# Mutating a nanobody against bacterial chorismate mutase

The nanobody covers a mostly helical surface of a bacterial chorismate mutase, where small hydrophobic side chains lie between a glutamate and an arginine. All structures here are computed, and changes in binding are judged from those predictions, with nothing measured at the bench.

Target sequence: MADDKIEELRREIDEINDILLSLIADRQEISVAIGAIKVSRGLELYSEEREAELLEKFREDALERDLDPEYVEELMRVVLEHSRAAQRRIVGGGS

Starting nanobody: EVQLVESGGGLVQAGGSLRLSCVASGITISGKLGAWYRQPPGNERDWVATIYRDESFYADSVKGRFTVSRDNAKNTLYLQMNSLEPEDTATYYCWDYRRDIWGQGTLVTVSS

A model of the two together, with the target as the first chain:
Amino acid sequence: MADDKIEELRREIDEINDILLSLIADRQEISVAIGAIKVSRGLELYSEEREAELLEKFREDALERDLDPEYVEELMRVVLEHSRAAQRRIVGGGS
Amino acid sequence: EVQLVESGGGLVQAGGSLRLSCVASGITISGKLGAWYRQPPGNERDWVATIYRDESFYADSVKGRFTVSRDNAKNTLYLQMNSLEPEDTATYYCWDYRRDIWGQGTLVTVSS
């Protein structure tokens, strides 16, 4: 009975993990597309000020969901770092 | 194993046209963002074009002359290059954003 309940909850986590991966993939694609648009319009790819604003918003959104804002910020820094790396490929030239 | 294979390069006179292809295996590029880059001899790799959903974006140097497209049934990305100039001489690469991988490249040489 306890083993059946644990297995049920693990299947629920598996479903959530599938959704998380799909969202990560979609977000990355959109980030690269935004980068291409910015480069085609002569706009800068990176703004330290805009990233700081975004991270503060993530912290606020975390509090609304009763999540630890430090945890959410840490997660989103990794996401943003990979988005920047993908966008830098559009500028070319080894960086 | 994921591979991108570019083809269609060659020697062409200025003003001519070429169509490049990039066939993917081990990964689906149908319906996904696709991009072309080029590396002129002795220079760094430069972005050329990106296709996303039903929109396309181009570097200023190729705008109006190059067209990116794809055939989802064949898992293939294309680059139609018209009004070619000697400055378009480069090795052309397709790129997959998910794996951050490149193909082997296909050489385009434009003679005056």

Numbering is sequential along each chain and follows no antibody scheme. Each mutant is made from the best design so far, the reference, which is initially the starting nanobody. Mutations are always in the binder.

## Serine in place of Leu33, histidine in place of Tyr97

Leu33 in CDR1 lies against the target's Glu29, Val32 and Ala33, with a backbone hydrogen bond to Glu29. Tyr97 in CDR3 covers target Gln28, Glu29 and Val32. Changing both is predicted to be strongly deleterious. No reliable binding mode emerges, perhaps because the smaller, polar pair covers Val32 poorly.

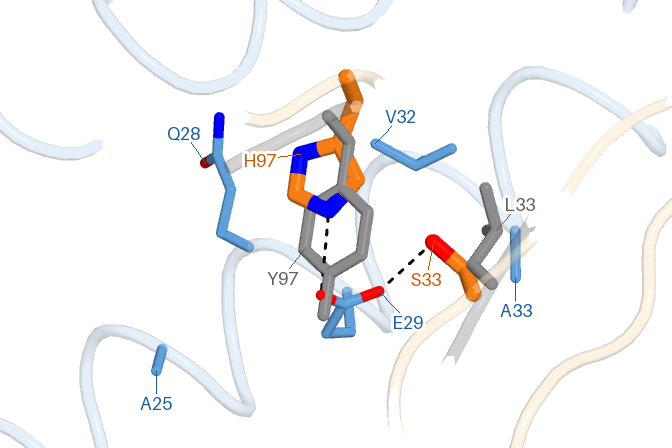
Ser33 and His97 near target Glu29, Val32 and Ala33, with old side chains gray, new ones orange and target residues blue. In every panel, a dashed line is a polar contact in that particular model; a bond that most other predictions lack is treated as absent in the text.

## Alanine in place of Leu33, isoleucine in place of Tyr97

The same two residues over target Glu29 and Val32 become smaller and nonpolar. A large loss is predicted, and the nanobody's placement is uncertain. Nonpolar character alone seems insufficient here.

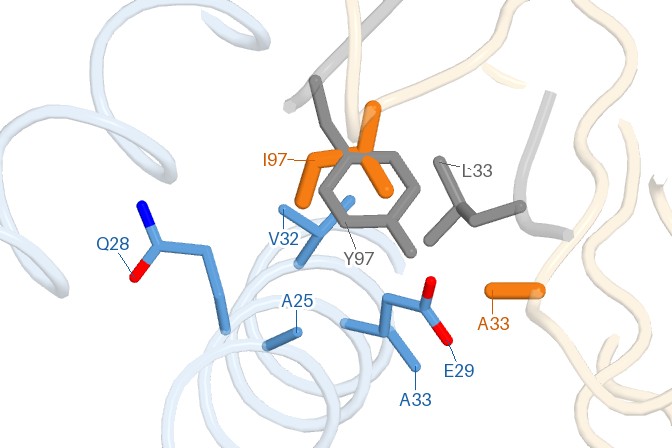
Ala33 and Ile97 beside target Gln28, Glu29, Val32 and Ala33.

## Aspartate in place of Tyr52, valine in place of Tyr58

In CDR2, Tyr52 rests on target Glu29 and Ala33, while Tyr58 grazes target Ser40. This mutant is expected to be a much weaker binder. Its contacts cannot be assigned, but a carboxylate beside Glu29 would plausibly be repelled.

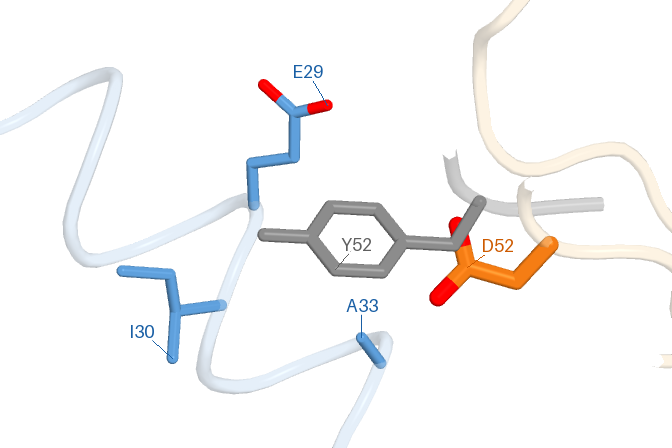
Asp52 with target Glu29, Ile30 and Ala33.

## Serine in place of Leu33, glutamate in place of Asp100

Leu33 sits on the target helix around Val32, and Asp100 in CDR3 forms a salt bridge with target Arg89. The pair is predicted to destabilize the complex severely, leaving no dependable model. Glutamate keeps the charge, so its extra length or the missing leucine may be responsible.

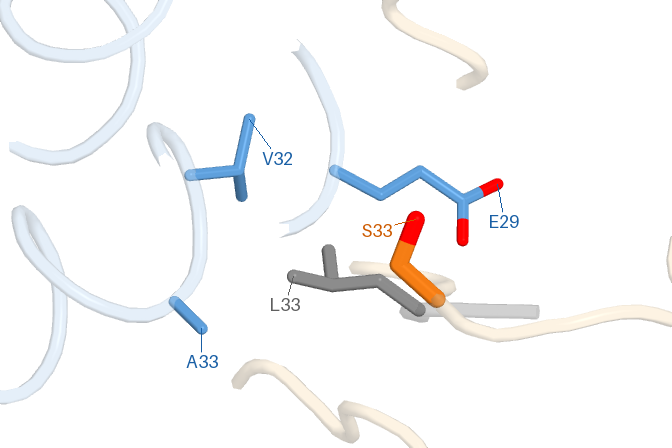
Ser33 with target Glu29, Val32 and Ala33.

## Phenylalanine in place of Tyr97, asparagine in place of Asp100

These mutations remove a hydroxyl from the ring over target Gln28 and Glu29, and the charge facing target Arg89. The predicted loss is large. No pose is trustworthy, though losing the salt bridge is a reasonable suspect.

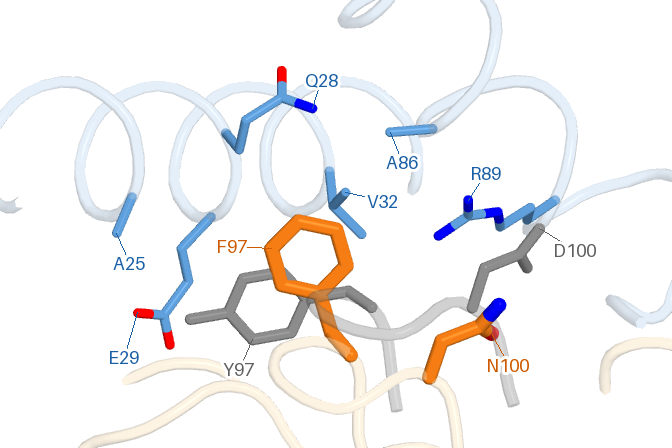
Phe97 and Asn100 with target Gln28, Glu29, Val32 and Arg89.

## Glycine in place of Leu33 and Asp100, lysine in place of Tyr97

The old side chains together cover target Glu29 and Val32 and pair with Arg89. Replacing them is predicted to be highly deleterious, with no convincing docking. The glycines probably sacrifice packing and charge pairing while loosening the backbone.

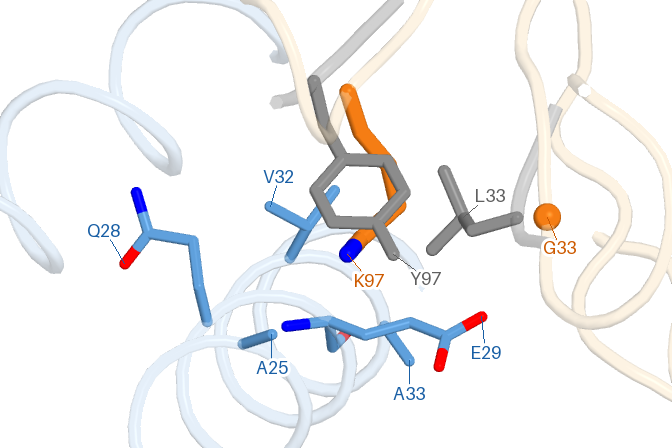
Gly33 and Lys97, laid onto the reference pose, near target Glu29 and Val32.

## Phenylalanine in place of Thr50, valine in place of Tyr97

Thr50 in CDR2 touches target Ala36, and Tyr97 spans target Gln28, Glu29 and Val32. The combination is predicted to be neutral, so the reference stays.

The pose shifts: Phe50 reaches target Val39 and Ile90 as well as Ala36, and Val97 keeps only Val32. Binder Lys32 gains a salt bridge to Glu29, and binder Phe57 meets Ser40, while Leu33 loses Ala33 and Glu29, hydrogen bond included. Gains and losses apparently cancel.

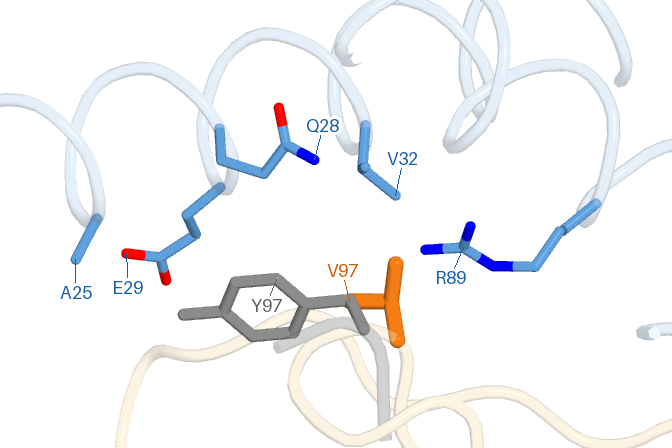
Val97 with target Gln28, Glu29, Val32 and Arg89.

## Serine in place of Tyr97, glutamate in place of Asp100

Both mutations fall in CDR3, on the ring covering target Val32 and the acid paired with target Arg89. Much weaker binding is expected. Without a credible structure, reduced packing cannot be distinguished from a misplaced carboxylate.

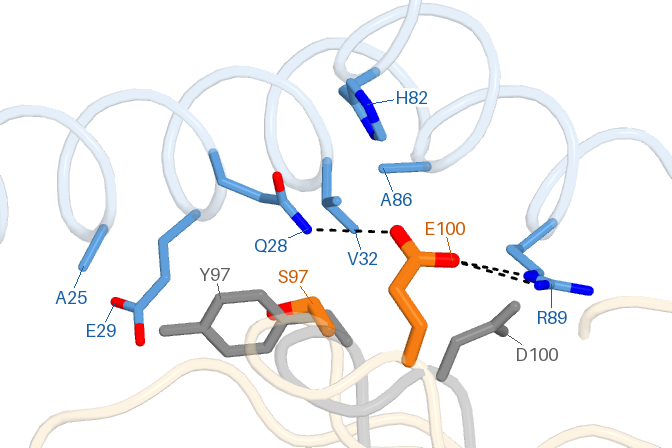
Ser97 and Glu100 near target Glu29, Val32 and Arg89.

## Glycine in place of Leu33, aspartate in place of Tyr97

Both original residues contact target Glu29 and Val32. Their replacement is predicted to destabilize the complex greatly, and the binding mode is unresolved. Stripping hydrophobic cover while adding an acid near Glu29 is a likely cause.

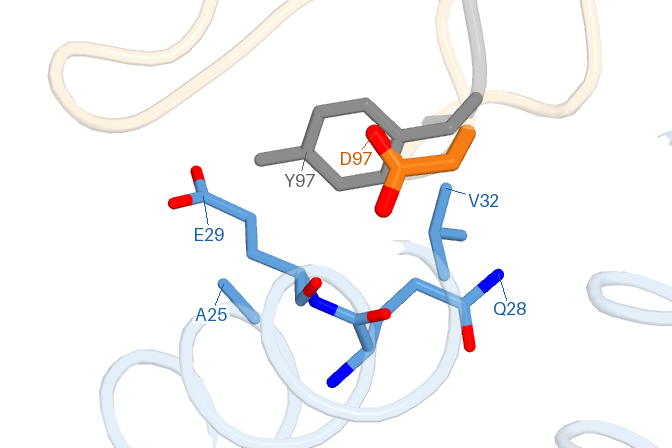
Asp97 with target Gln28, Glu29 and Val32.

## Phenylalanine in place of Tyr52 and Tyr97

Two rings that lean on target Glu29 each lose a hydroxyl. This is predicted to be beneficial, and the mutant becomes the reference.

Phe52 adds target Ile30 to its contacts, while Phe97 keeps Gln28 and Glu29 but leaves Val32. A less polar ring may suit Ile30, although neither mutation is isolated. That Phe97 is acceptable here points to Asn100 as the problem in their earlier pairing.

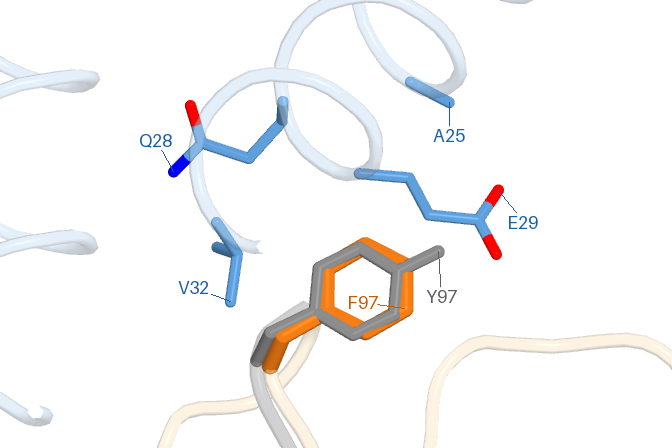
Phe97 beside target Gln28, Glu29 and Val32.

## Tyrosine in place of Lys32, phenylalanine in place of Leu33, glycine in place of Tyr58

Lys32 and Tyr58 only brush target Glu29 and Ser40, respectively, whereas Leu33 is seated on the helix. The result is a large predicted loss with no well-defined pose. Phenylalanine may fit the leucine's space poorly, or glycine may weaken the CDR2 strand.

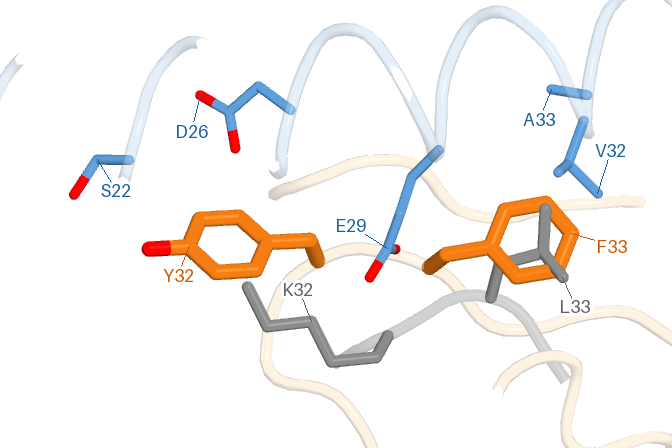
Tyr32 and Phe33 near target Asp26, Glu29, Val32 and Ala33.

## Tyrosine in place of Gly31, proline in place of Leu33

Gly31 has marginal contact with target Glu29, to which the Leu33 backbone hydrogen-bonds. The mutant is expected to bind far more weakly and cannot be placed reliably. Proline lacks an amide hydrogen to donate, and either mutation could distort CDR1.

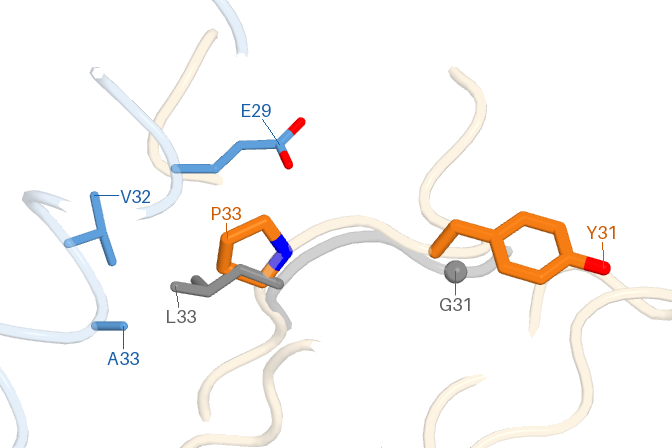
Tyr31 and Pro33 with target Glu29, Val32 and Ala33.

## Methionine in place of Trp95, tryptophan in place of Asp100

Trp95 in CDR3 lies against target Val32 and Arg89, the salt-bridge partner of Asp100. Mutating both is predicted to be strongly deleterious. The new interface is uncertain, but Arg89 presumably loses both an aromatic neighbor and its countercharge.

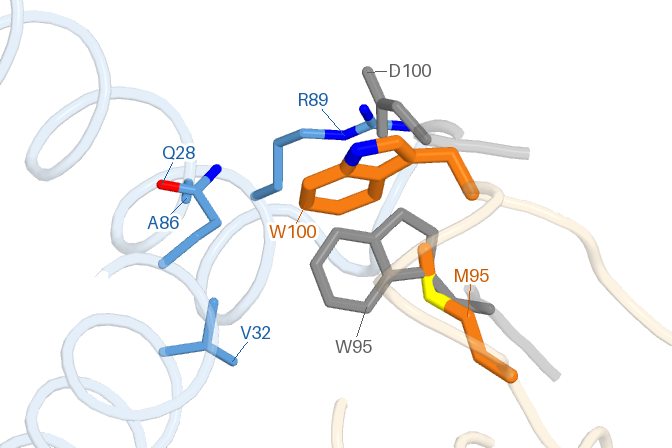
Met95 and Trp100 near target Val32, Ala86 and Arg89.

## Threonine in place of Lys32, methionine in place of Phe97

Lys32 skims target Glu29, and Phe97 rests on Gln28 and Glu29. This mutant is expected to be a weaker binder and is not kept.

Thr32 now contacts Glu29, Met97 adds Val32, and binder Ser30 and Arg98 make polar contacts with Glu29. However, Leu33 loses its hydrogen bond and its contact with Ala33, and binder Trp47 leaves target Ser40. Those losses may outweigh the additions.

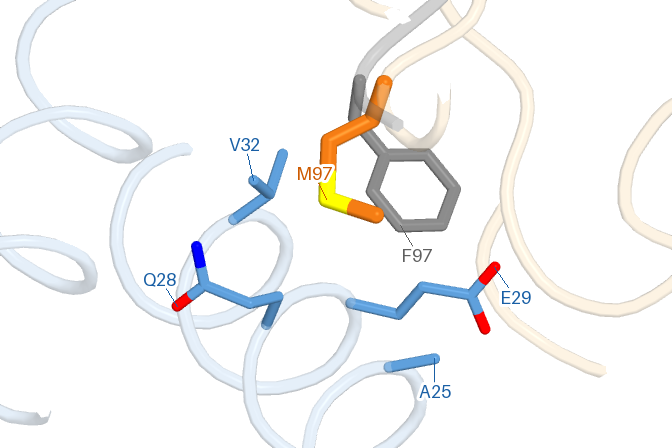
Met97 with target Gln28, Glu29 and Val32.

## Leucine in place of Gly34, tyrosine in place of Phe57, glutamine in place of Phe97

Gly34 in CDR1 has no consistent target contact, Phe57 in CDR2 covers target Ala36 and Ile37, and Phe97 meets Gln28 and Glu29. Together the mutations bring a large predicted gain, and all three pass into the reference.

Leu34 still makes no lasting contact, Tyr57 keeps the same partners, and Gln97 lies on Glu29 and Val32. Binder Arg98 now touches target Ala25 and forms salt bridges with Asp26 and Glu29, while binder Tyr37 and Trp95 release Arg89. The new charge pairing may explain the gain, perhaps with Leu34 firming up the nanobody itself, but no single mutation can be credited.

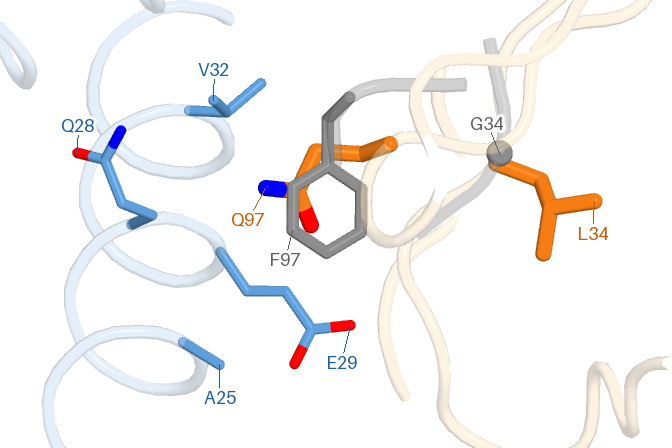
Gln97 and Leu34, with target Ala25, Gln28, Glu29 and Val32.

## Proline in place of Gly31, leucine in place of Arg98

Gly31 is at the fringe of target Glu29, while Arg98 bridges Asp26 and Glu29. The mutations are predicted to destabilize the complex badly, and no pose is secure. Leucine cannot pair with those acids, a likely cost, though proline may also strain CDR1.

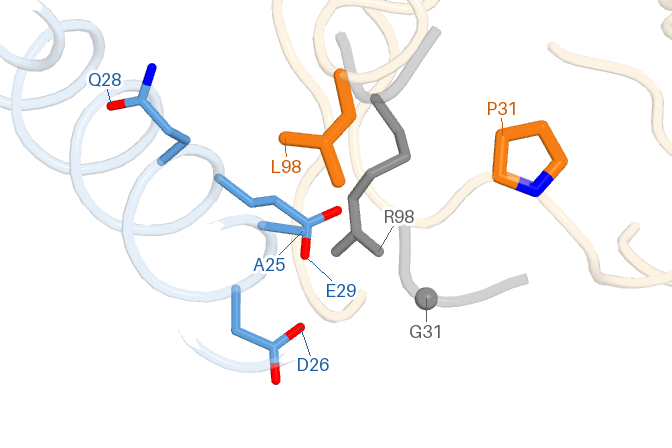
Pro31 and Leu98, laid onto the reference pose, with target Ala25, Asp26 and Glu29.

## Tyrosine in place of Arg98, phenylalanine in place of Asp100

Aromatic rings replace the CDR3 charges that face target Asp26, Glu29 and Arg89. A far weaker binder is expected, with no reliable geometry. Removing salt bridges to both the acidic patch and the arginine is the simplest explanation.

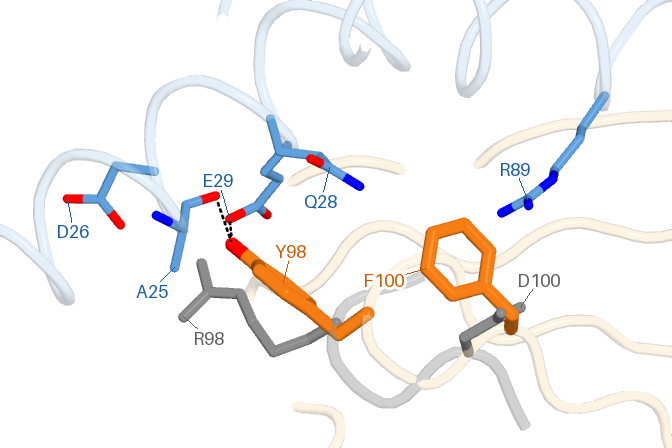
Tyr98 and Phe100 near target Asp26, Glu29 and Arg89.

## Alanine in place of Ser30 and Ser56

Neither Ser30 in CDR1 nor Ser56 in CDR2 touches the target persistently. The pair is predicted to stabilize the complex and is carried forward. The alanines also lack steady contacts, although framework Lys63 gains a hydrogen bond to target Ser40. Any effect seems indirect, and the contacts do not show how it arises.

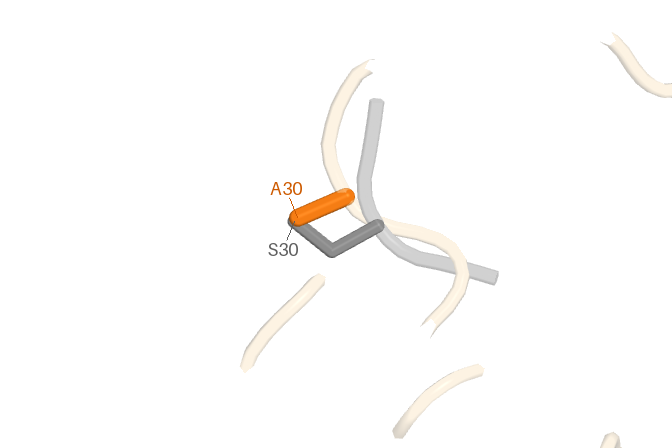
Ala30, with no target residue close enough to be drawn.

## The resulting design and what the target favors

The best design carries Ala30, Leu34, Phe52, Ala56, Tyr57 and Gln97. Its interface is confidently modelled, and it is expected to be a much stronger binder than the starting nanobody.

Final sequence: EVQLVESGGGLVQAGGSLRLSCVASGITIAGKLLAWYRQPPGNERDWVATIFRDEAYYADSVKGRFTVSRDNAKNTLYLQMNSLEPEDTATYYCWDQRRDIWGQGTLVTVSS

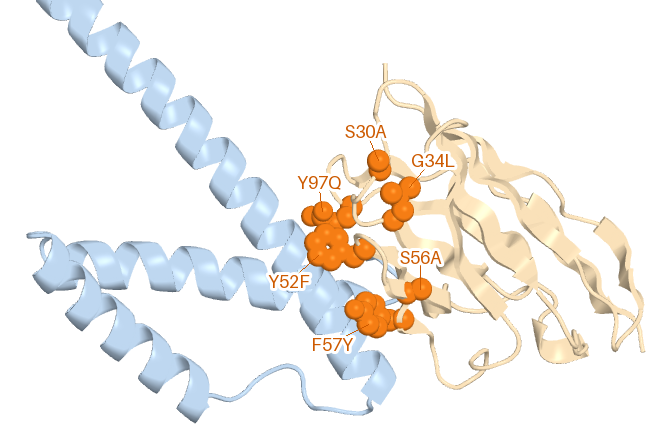
The final complex, with the target pale blue, the binder pale orange and side chains that differ from the start as orange spheres.

The predictions favor hydrophobic cover along the target helix from Ile30 to Val39, supplied by binder Leu33, Phe52, Tyr57 and framework Trp47, with Thr50 over Ala36. Position 97, over target Glu29 and Val32, need not be aromatic, since glutamine serves in the best design. The framework extends the interface, with Lys63 at target Ser40, and Tyr37, Arg45 and Trp102 along the target's Gly93–Gly94 loop.

At the edges, the predictions favor complementary charge: arginine at binder position 98 for the acidic patch, where it finally pairs with Asp26, and aspartate at 100 for Arg89. They disfavor designs with an acid at 52 or 97, beside target Glu29. Every mutant replacing Leu33, Arg98 or Asp100 shows a large predicted loss, so these residues look best left alone, although each was only ever changed alongside other positions.